# Tuning a nanobody against an S1 RNA-binding domain-containing protein

A loop tyrosine, with an arginine on one side and an asparagine on the other, was the landmark of this site. The target was an S1 RNA-binding domain-containing protein from Isosphaeraceae, possibly just one domain of it, and the binder was a nanobody. Nothing here was measured: every structure and outcome is a computed prediction.

Target sequence: MSAIGGSEWPFGDRLSPAKAGEWVTVRTRLGVGQTVRGRVIARRPFGVFVDIGVGFPALLEVIQFEGARQRRYNFEEYPAVGDTITARVVAFNDPNRQVALTQLNPHSYLDPSE

Starting nanobody: QVQLVESGGGLVQAGGSLRLSCAASGSISSITQMGWYRQAPGKERELVAAIYSGSTATYYADSVKGRFTISRDNAKNTVYLQMNSLKPEDTAVYYCAAKLIGAFNPYWGQGTQVTVSS

Modelled complex:
Amino acid sequence: MSAIGGSEWPFGDRLSPAKAGEWVTVRTRLGVGQTVRGRVIARRPFGVFVDIGVGFPALLEVIQFEGARQRRYNFEEYPAVGDTITARVVAFNDPNRQVALTQLNPHSYLDPSE
Amino acid sequence: QVQLVESGGGLVQAGGSLRLSCAASGSISSITQMGWYRQAPGKERELVAAIYSGSTATYYADSVKGRFTISRDNAKNTVYLQMNSLKPEDTAVYYCAAKLIGAFNPYWGQGTQVTVSS
Repeated sequence: MSAIGGSEWPFGDRLSPAKAGEWVTVRTRLGVGQTVRGRVIARRPFGVFVDIGVGFPALLEVIQFEGARQRRYNFEEYPAVGDTITARVVAFNDPNRQVALTQLNPHSYLDPSE
Repeated sequence: QVQLVESGGGLVQAGGSLRLSCAASGSISSITQMGWYRQAPGKERELVAAIYSGSTATYYADSVKGRFTISRDNAKNTVYLQMNSLKPEDTAVYYCAAKLIGAFNPYWGQGTQVTVSS
């Protein structure tokens, strides 16, 4: 992972072969479109990492924040570490074993030109 | 699906300036981060500067703060690195990188050589 978007991740060695079965369980328990709630555990220029209780990181990128299509955010406006946020699952990044989140409504991310 | 083309590298005397450009093409609507890495001989590739879609946030390595400025021209899908007050230790191959939404690995350009003579 590059330092641009890389994270020093508190979930331990999530990419180890020993964690593969746990990741498969995440894929079966969560679905695209599912609403989740979690606590912000880290802030980065590209967004926030969220603990949604599944043992693997979830990332809400700033381009997926509520209102992100209408305005740009300052870093100081990002949710703070410890805040609870609500978001929807938009994708699974299997190589990184990471859940992708969005706060945009379904119409905003269904545009095929995006 | 993203192609990155760097330009602007070269040989310059210490104290001089260069501007690097990175033009992105392909599936560019999904780019969430763009930035510049550099790699000097015998050293690991290091992040120099980055700019983030949807945010005013930027990143600069401590060694370049105040001397380098990253900017973006969204109409041209091009990111620039203005490098002022160059030092011999800035000598490196500079790589443009772009990360797509949800992606683990960035796309890389081919790199452009910057050589700063003392």

Numbering runs sequentially along each chain, not by an antibody scheme. Every replacement was made in the nanobody, and each step was compared with the best design so far.

In the starting model, CDR2 hydrogen-bonded to that tyrosine, the target's Tyr73, and rested against the target's Pro45 and Phe46. CDR3 reached the target's Glu61, Gln64, Asn93 and Asn96, while CDR1 and the framework met its Ile4.

## Step 1: threonine in place of Ala50, phenylalanine in place of Tyr52, leucine in place of Ala57

Together these were predicted to destabilize the complex severely, so the starting design stayed. Ala50 had grazed the target's Ile4, while in the same CDR2 loop Tyr52 had lain against the target's Pro45 and Phe46, and Ala57 against Pro45. The variant had no reliable binding pose, and this step alone could not separate the three effects.

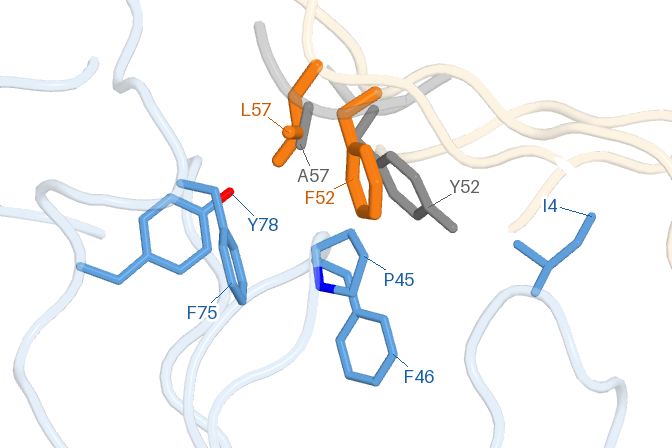
Phenylalanine at 52 and leucine at 57, overlaid on the earlier pose near the target's Ile4, Pro45 and Phe46, with old side chains gray, new ones orange and target residues blue. Here and below, any dashes link polar atoms that lie close in one sampled model; some don't hold up in repeat predictions, and the text doesn't count them.

## Step 2: leucine in place of Ala57

By itself, this replacement was computed to be strongly unfavorable and was dropped. Alanine's methyl group had fitted against the target's Pro45, but with leucine the nanobody could not be placed with confidence. The spot probably had too little room for a larger hydrophobic group.

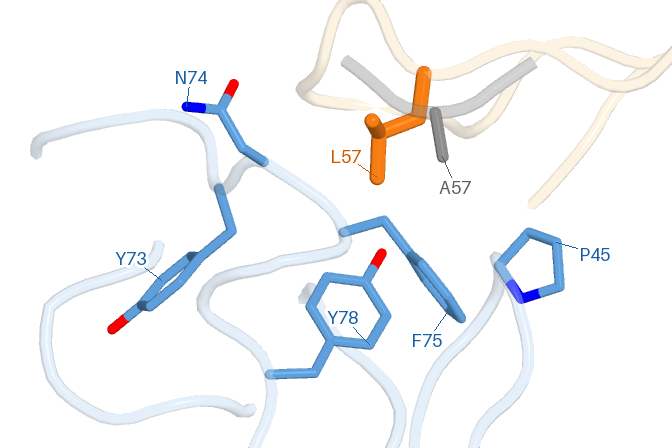
Leucine at 57, overlaid near the target's Pro45, Phe75 and Tyr78.

## Step 3: arginine in place of Ser30

Arginine here was predicted to destabilize the complex greatly and was not kept. Ser30, in CDR1, had made no consistent contact with the target, yet the variant lacked a dependable pose. The contacts did not explain this.

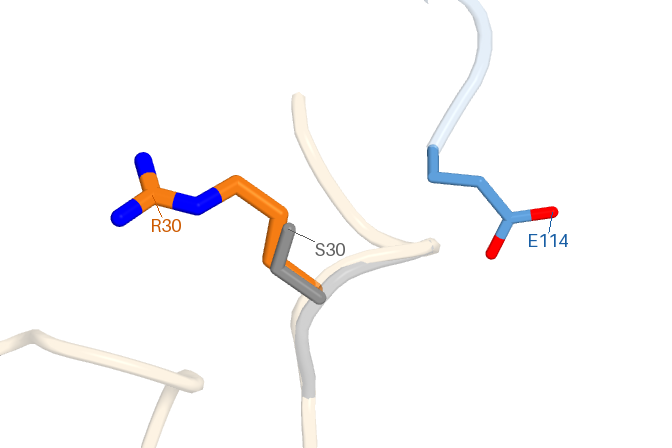
Arginine at 30, overlaid with the target's Glu114.

## Step 4: aspartate in place of Gly35

The change was computed to be highly unfavorable and was discarded. Gly35, at the end of CDR1, had only brushed the target's Ile4, and no credible pose remained with aspartate. A charge beside a hydrophobic residue, where there had been no side chain, may have been hard to accommodate.

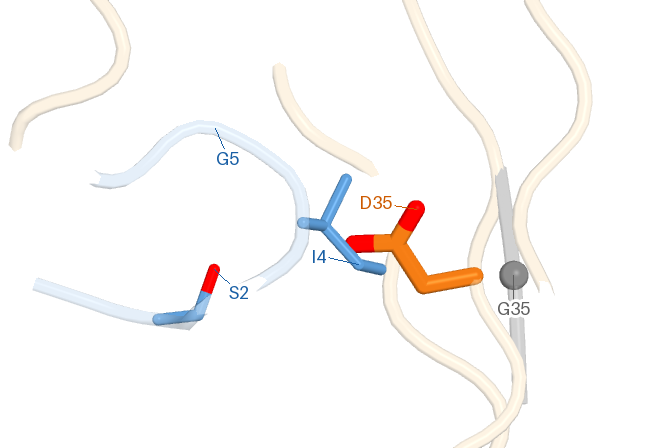
Aspartate at 35, overlaid near the target's Ser2, Ile4 and Gly5.

## Step 5: phenylalanine in place of Tyr52

Even alone, this replacement was predicted to destabilize the complex sharply, and tyrosine stayed. Phenylalanine retained the ring that had rested on the target's Pro45 and Phe46, but the pose became uncertain. The hydroxyl apparently mattered, though it had no hydrogen bond to the target that would say why.

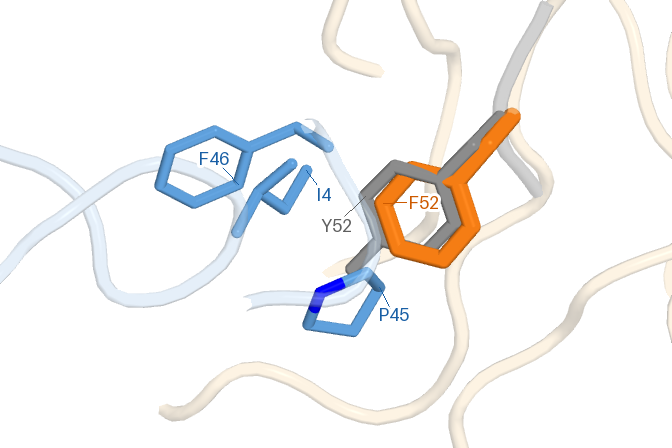
Phenylalanine at 52, overlaid near the target's Ile4, Pro45 and Phe46.

## Step 6: phenylalanine in place of Ser55, leucine in place of Thr56, leucine in place of Gly102

This trio was computed to be very unfavorable and was set aside. In CDR2, Ser55 had touched the target's Val62 and hydrogen-bonded to its Arg72, Tyr73 and Tyr78, and Thr56 had bonded to Tyr73 and Asn74. In CDR3, the Gly102 backbone had bonded to the target's Glu61 and Asn93. No trustworthy pose emerged, plausibly because the two CDR2 hydroxyls were gone, although no replacement was isolated.

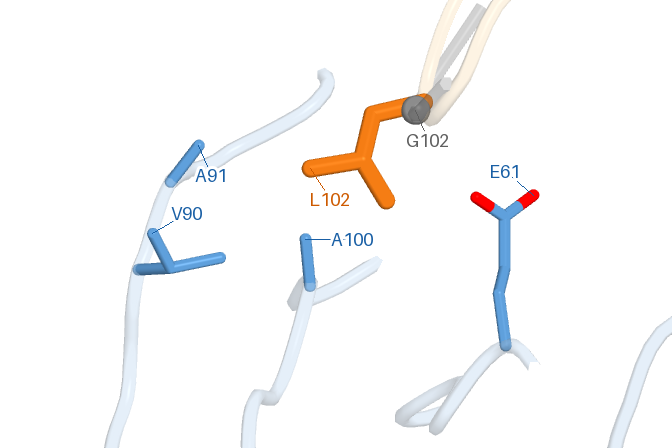
Leucine at 102, overlaid near the target's Glu61, Val90, Ala91 and Ala100.

## Step 7: valine in place of Phe104

Valine was predicted to destabilize the complex markedly and was rejected. The CDR3 phenylalanine had leaned on the target's Asn96, whereas the variant found no convincing pose. A short branched side chain probably could not cover the same surface as a ring.

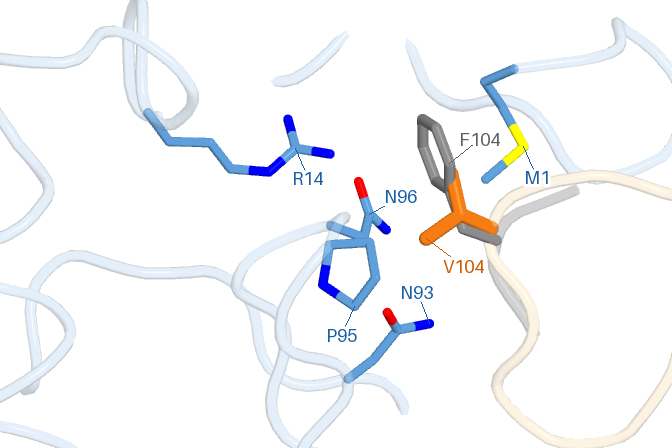
Valine at 104, overlaid near the target's Asn93, Pro95 and Asn96.

## Step 8: glutamate in place of Ser30, arginine in place of Tyr52, serine in place of Gly54

The combination was computed to be strongly unfavorable and went no further. Ser30 had lacked a lasting contact, Tyr52 had covered the target's Pro45 and Phe46, and Gly54 had paired backbone to backbone with the target's Tyr73. The variant could not be positioned reliably. Putting a charge on that nonpolar patch was one possible cause.

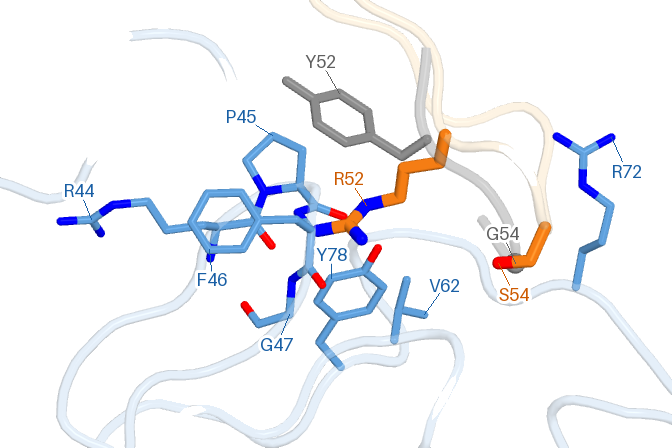
Arginine at 52 and serine at 54, overlaid near the target's Pro45, Phe46 and Arg72.

## Step 9: isoleucine in place of Thr32

A large destabilization of the complex was predicted, so threonine stayed. This CDR1 residue had lightly touched the target's Glu61 and Ile63, and isoleucine left no well-defined pose. Trading a hydroxyl for more hydrocarbon probably suited the nearby carboxylate poorly.

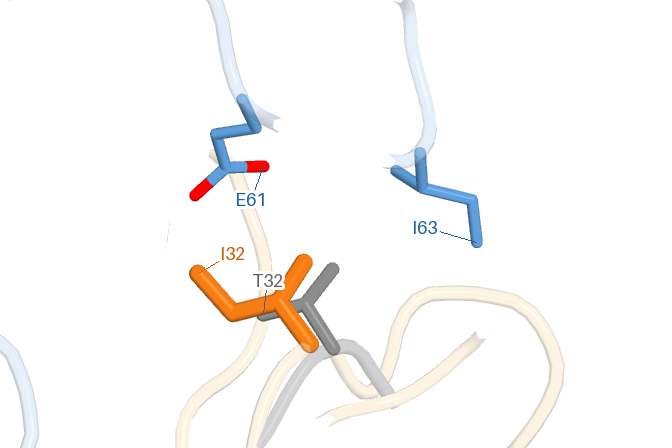
Isoleucine at 32, overlaid near the target's Glu61 and Ile63.

## Step 10: proline in place of Ser29, tyrosine in place of Ser30, leucine in place of Gly54

These were computed to be highly unfavorable as a set and were dropped. Neither CDR1 serine had held a steady contact, while Gly54 had bonded to the backbone of the target's Tyr73. The pose became unreliable. Proline or the loss of glycine could have restricted a loop's shape, but the cause was unresolved.

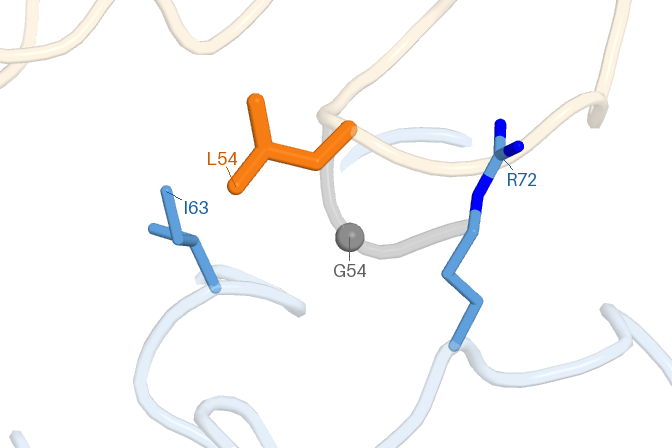
Leucine at 54, overlaid near the target's Ile63 and Arg72.

## Step 11: glycine in place of Ser29, glutamine in place of Gly54, asparagine in place of Ser55

The three were predicted to destabilize the complex severely and were not adopted. Ser29 had no regular partner, but Gly54 and Ser55 had both bonded to the target's Tyr73 backbone. The new amides could form hydrogen bonds in principle, yet no dependable pose resulted, perhaps because they were too large for this close approach.

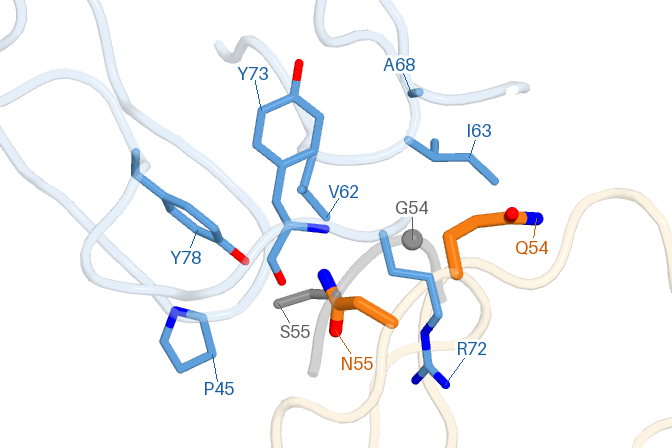
Glutamine at 54 and asparagine at 55, overlaid near the target's Val62, Arg72, Tyr73 and Tyr78.

## Step 12: aspartate in place of Ser55

Aspartate was computed to be very unfavorable, and serine remained. Serine's bonds to the target's Arg72, Tyr73 and Tyr78 gave way to an uncertain pose. Despite the arginine nearby, the position seemed to need a small neutral hydroxyl, which can both donate and accept hydrogen bonds. That would also fit the phenylalanine and asparagine results.

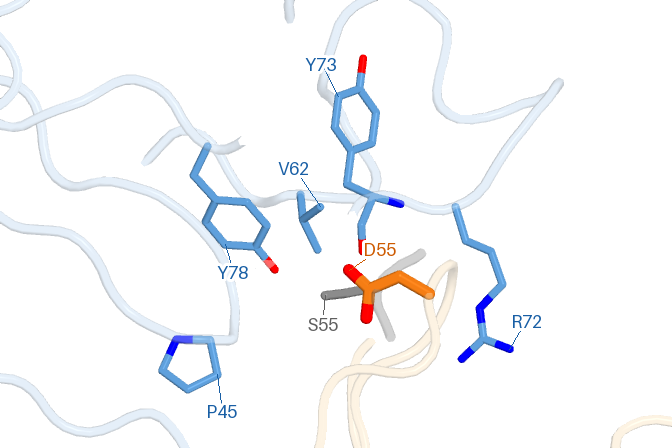
Aspartate at 55, overlaid near the target's Val62, Arg72, Tyr73 and Tyr78.

## Step 13: glutamine in place of Phe104

This replacement was predicted to destabilize the complex greatly and was discarded. The ring's partner, the target's Asn96, was polar, but offering it an amide produced no credible pose. As with valine, the broad aromatic face was probably what was missing.

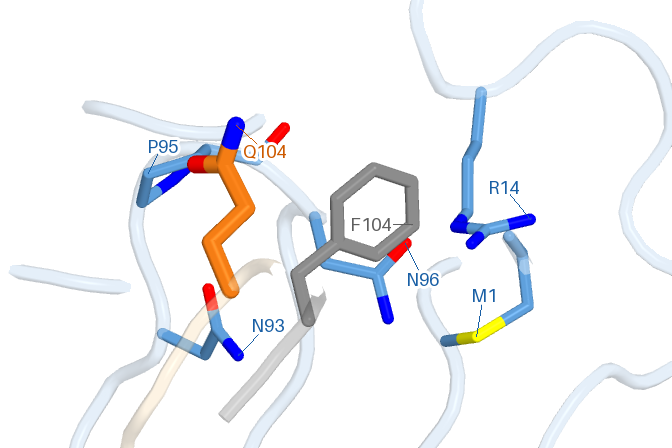
Glutamine at 104, overlaid near the target's Asn93, Pro95 and Asn96.

## Step 14: serine in place of Thr32

Serine was computed to be favorable, and this became the best design so far. Where threonine had only skimmed the target's Glu61 and Ile63, serine hydrogen-bonded to Glu61. Losing the methyl group likely let the hydroxyl turn toward the carboxylate, a bond that isoleucine could not have offered.

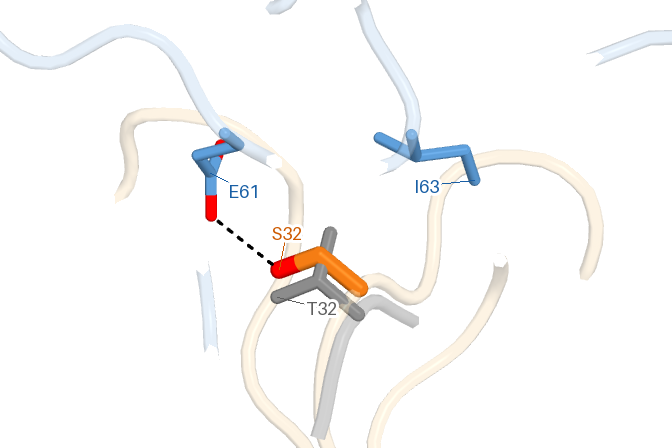
Serine at 32 beside the target's Glu61 and Ile63.

## Step 15: valine in place of Ile101

The replacement was predicted to stabilize the complex and was carried forward with Ser32. In the preceding design, this CDR3 isoleucine had contacted the target's Ile63, Leu110 and Pro112. Valine kept Ile63 and exchanged the other two for Gln64. The shorter side chain may have settled more easily against the helix holding Ile63 and Gln64.

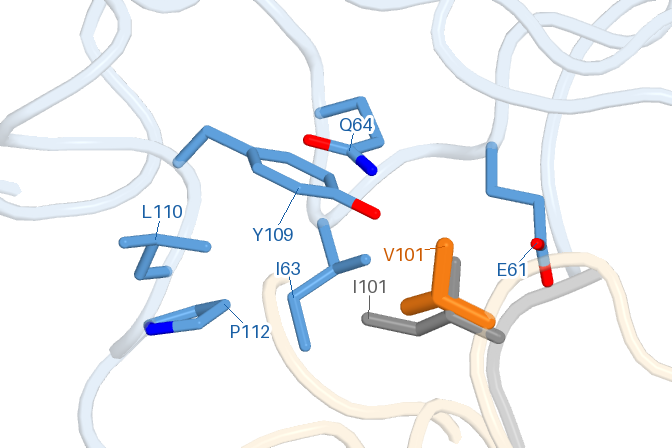
Valine at 101 with the target's Ile63, Gln64, Leu110 and Pro112.

## Step 16: asparagine in place of Gly54, isoleucine in place of Gly102, tyrosine in place of Phe104

Jointly these were computed to be strongly unfavorable and were left behind. The backbone of Gly54 had bonded to the target's Tyr73, that of Gly102 to its Glu61 and Asn93, and Phe104 had rested on its Pro95 and Asn96. No reliable pose remained. Every variant lacking Gly54 had fared badly, though always with other replacements present.

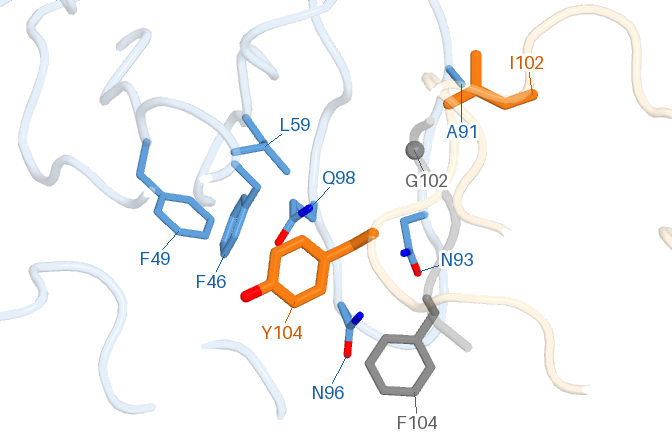
Isoleucine at 102 and tyrosine at 104 with the target's Phe46, Ala91, Asn93 and Asn96.

## Step 17: lysine in place of Leu100

Lysine was predicted to destabilize the complex sharply, so leucine was retained. Leu100 had no persistent target contact to account for the variant's uncertain pose. It may have supported the shape of CDR3.

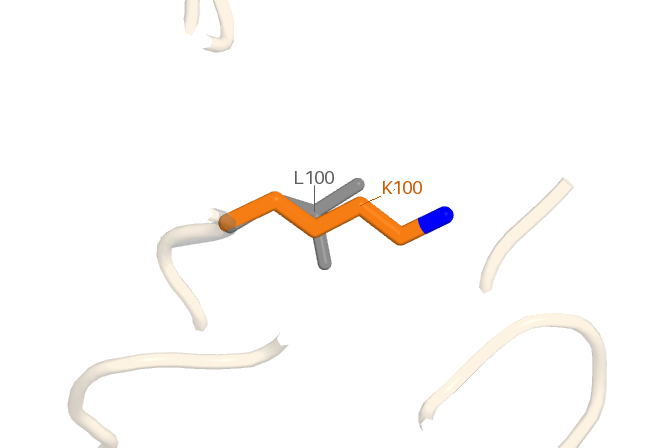
Lysine at 100, overlaid on the earlier pose, with no target residue close enough to draw.

## Step 18: phenylalanine in place of Ser53, valine in place of Gly102, tyrosine in place of Pro106

This set was computed to be favorable, and all three joined the best design so far. In CDR2, Ser53 had sat against the target's Ile63, while phenylalanine only grazed Val62 and Ile63. Valine at 102 gave up glycine's backbone bonds to the target's Glu61 and Asn93 and just brushed Val90. Position 106, in CDR3, had no steady contact before or after.

The pose shifted, however, and the nanobody's unchanged Lys99 gained a salt bridge with the target's Glu61. The benefit may have come from that rearrangement, with no single replacement earning the credit. Glycine at 102 was evidently not essential.

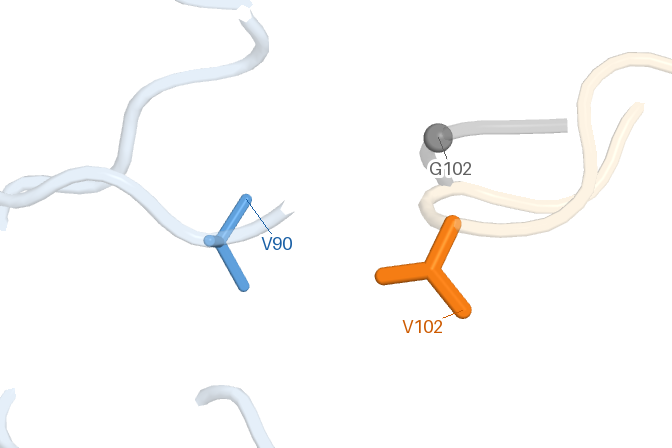
Valine at 102 near the target's Val90, with the old binder laid onto the new pose.

## Step 19: threonine in place of Ser30, arginine in place of Tyr52, leucine in place of Thr56

A severe destabilization of the complex was predicted, and none of these was kept. Ser30 still had no stable partner. Tyr52 had covered the target's Pro45 and Phe46, and Thr56 had lain against its Arg72 while bonding to Tyr73 and Asn74. The variant could not be placed confidently, possibly because it lost both the ring at 52 and the hydroxyl at 56.

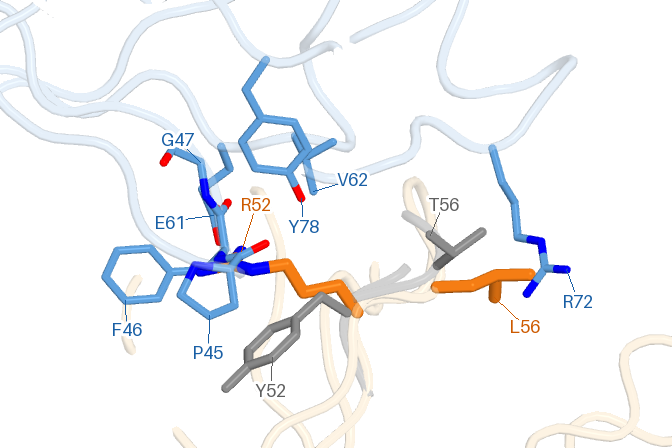
Arginine at 52 and leucine at 56, overlaid near the target's Pro45, Phe46 and Arg72.

## What this target wants from a binder

The best design overall came from step 18 and carried Ser32, Phe53, Val101, Val102 and Tyr106. It was computed to be far more favorable than the start, with moderate confidence in its interface.

Final nanobody: QVQLVESGGGLVQAGGSLRLSCAASGSISSISQMGWYRQAPGKERELVAAIYFGSTATYYADSVKGRFTISRDNAKNTVYLQMNSLKPEDTAVYYCAAKLVVAFNYYWGQGTQVTVSS

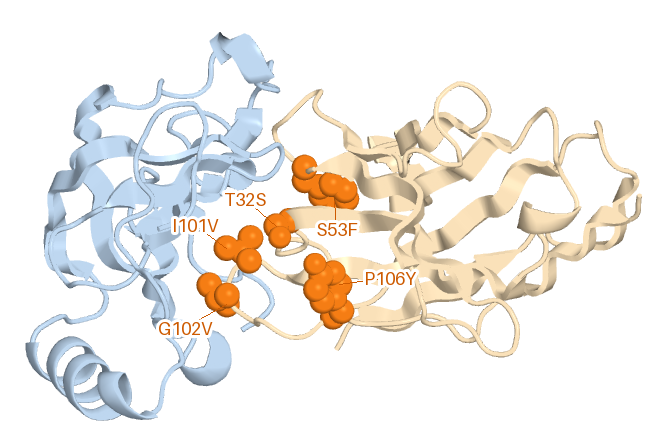
The whole final complex, with the target pale blue, the binder pale orange and side chains that differ from the start as orange spheres.

The predictions favored small CDR2 residues against the target's Tyr73 loop. Gly54, Ser55 and Thr56 all bonded to its backbone, with Ser55 also reaching the target's Tyr78 and Thr56 its Asn74. Next door, the target's Pro45 and Phe46 suited tyrosine at 52, with a compact alanine at 57 against Pro45.

For the target's Glu61, the predictions favored a small hydroxyl at binder position 32 and a salt bridge from Lys99. In CDR3 they favored valine at 101 against the target's Gln64, and phenylalanine at 104, which ended up against its Ala91, Phe92, Asn93 and Ala100.

The single replacements argued against hydrophobic bulk at 32 or 57, aspartate at 35 or 55, removing the hydroxyl at 52, and losing the ring at 104. The case for keeping Gly54 and Thr56 rested on their contacts and on combined replacements only. Arginine at 30 and lysine at 100 were also strongly disfavored, so a position without target contacts was not necessarily free to change.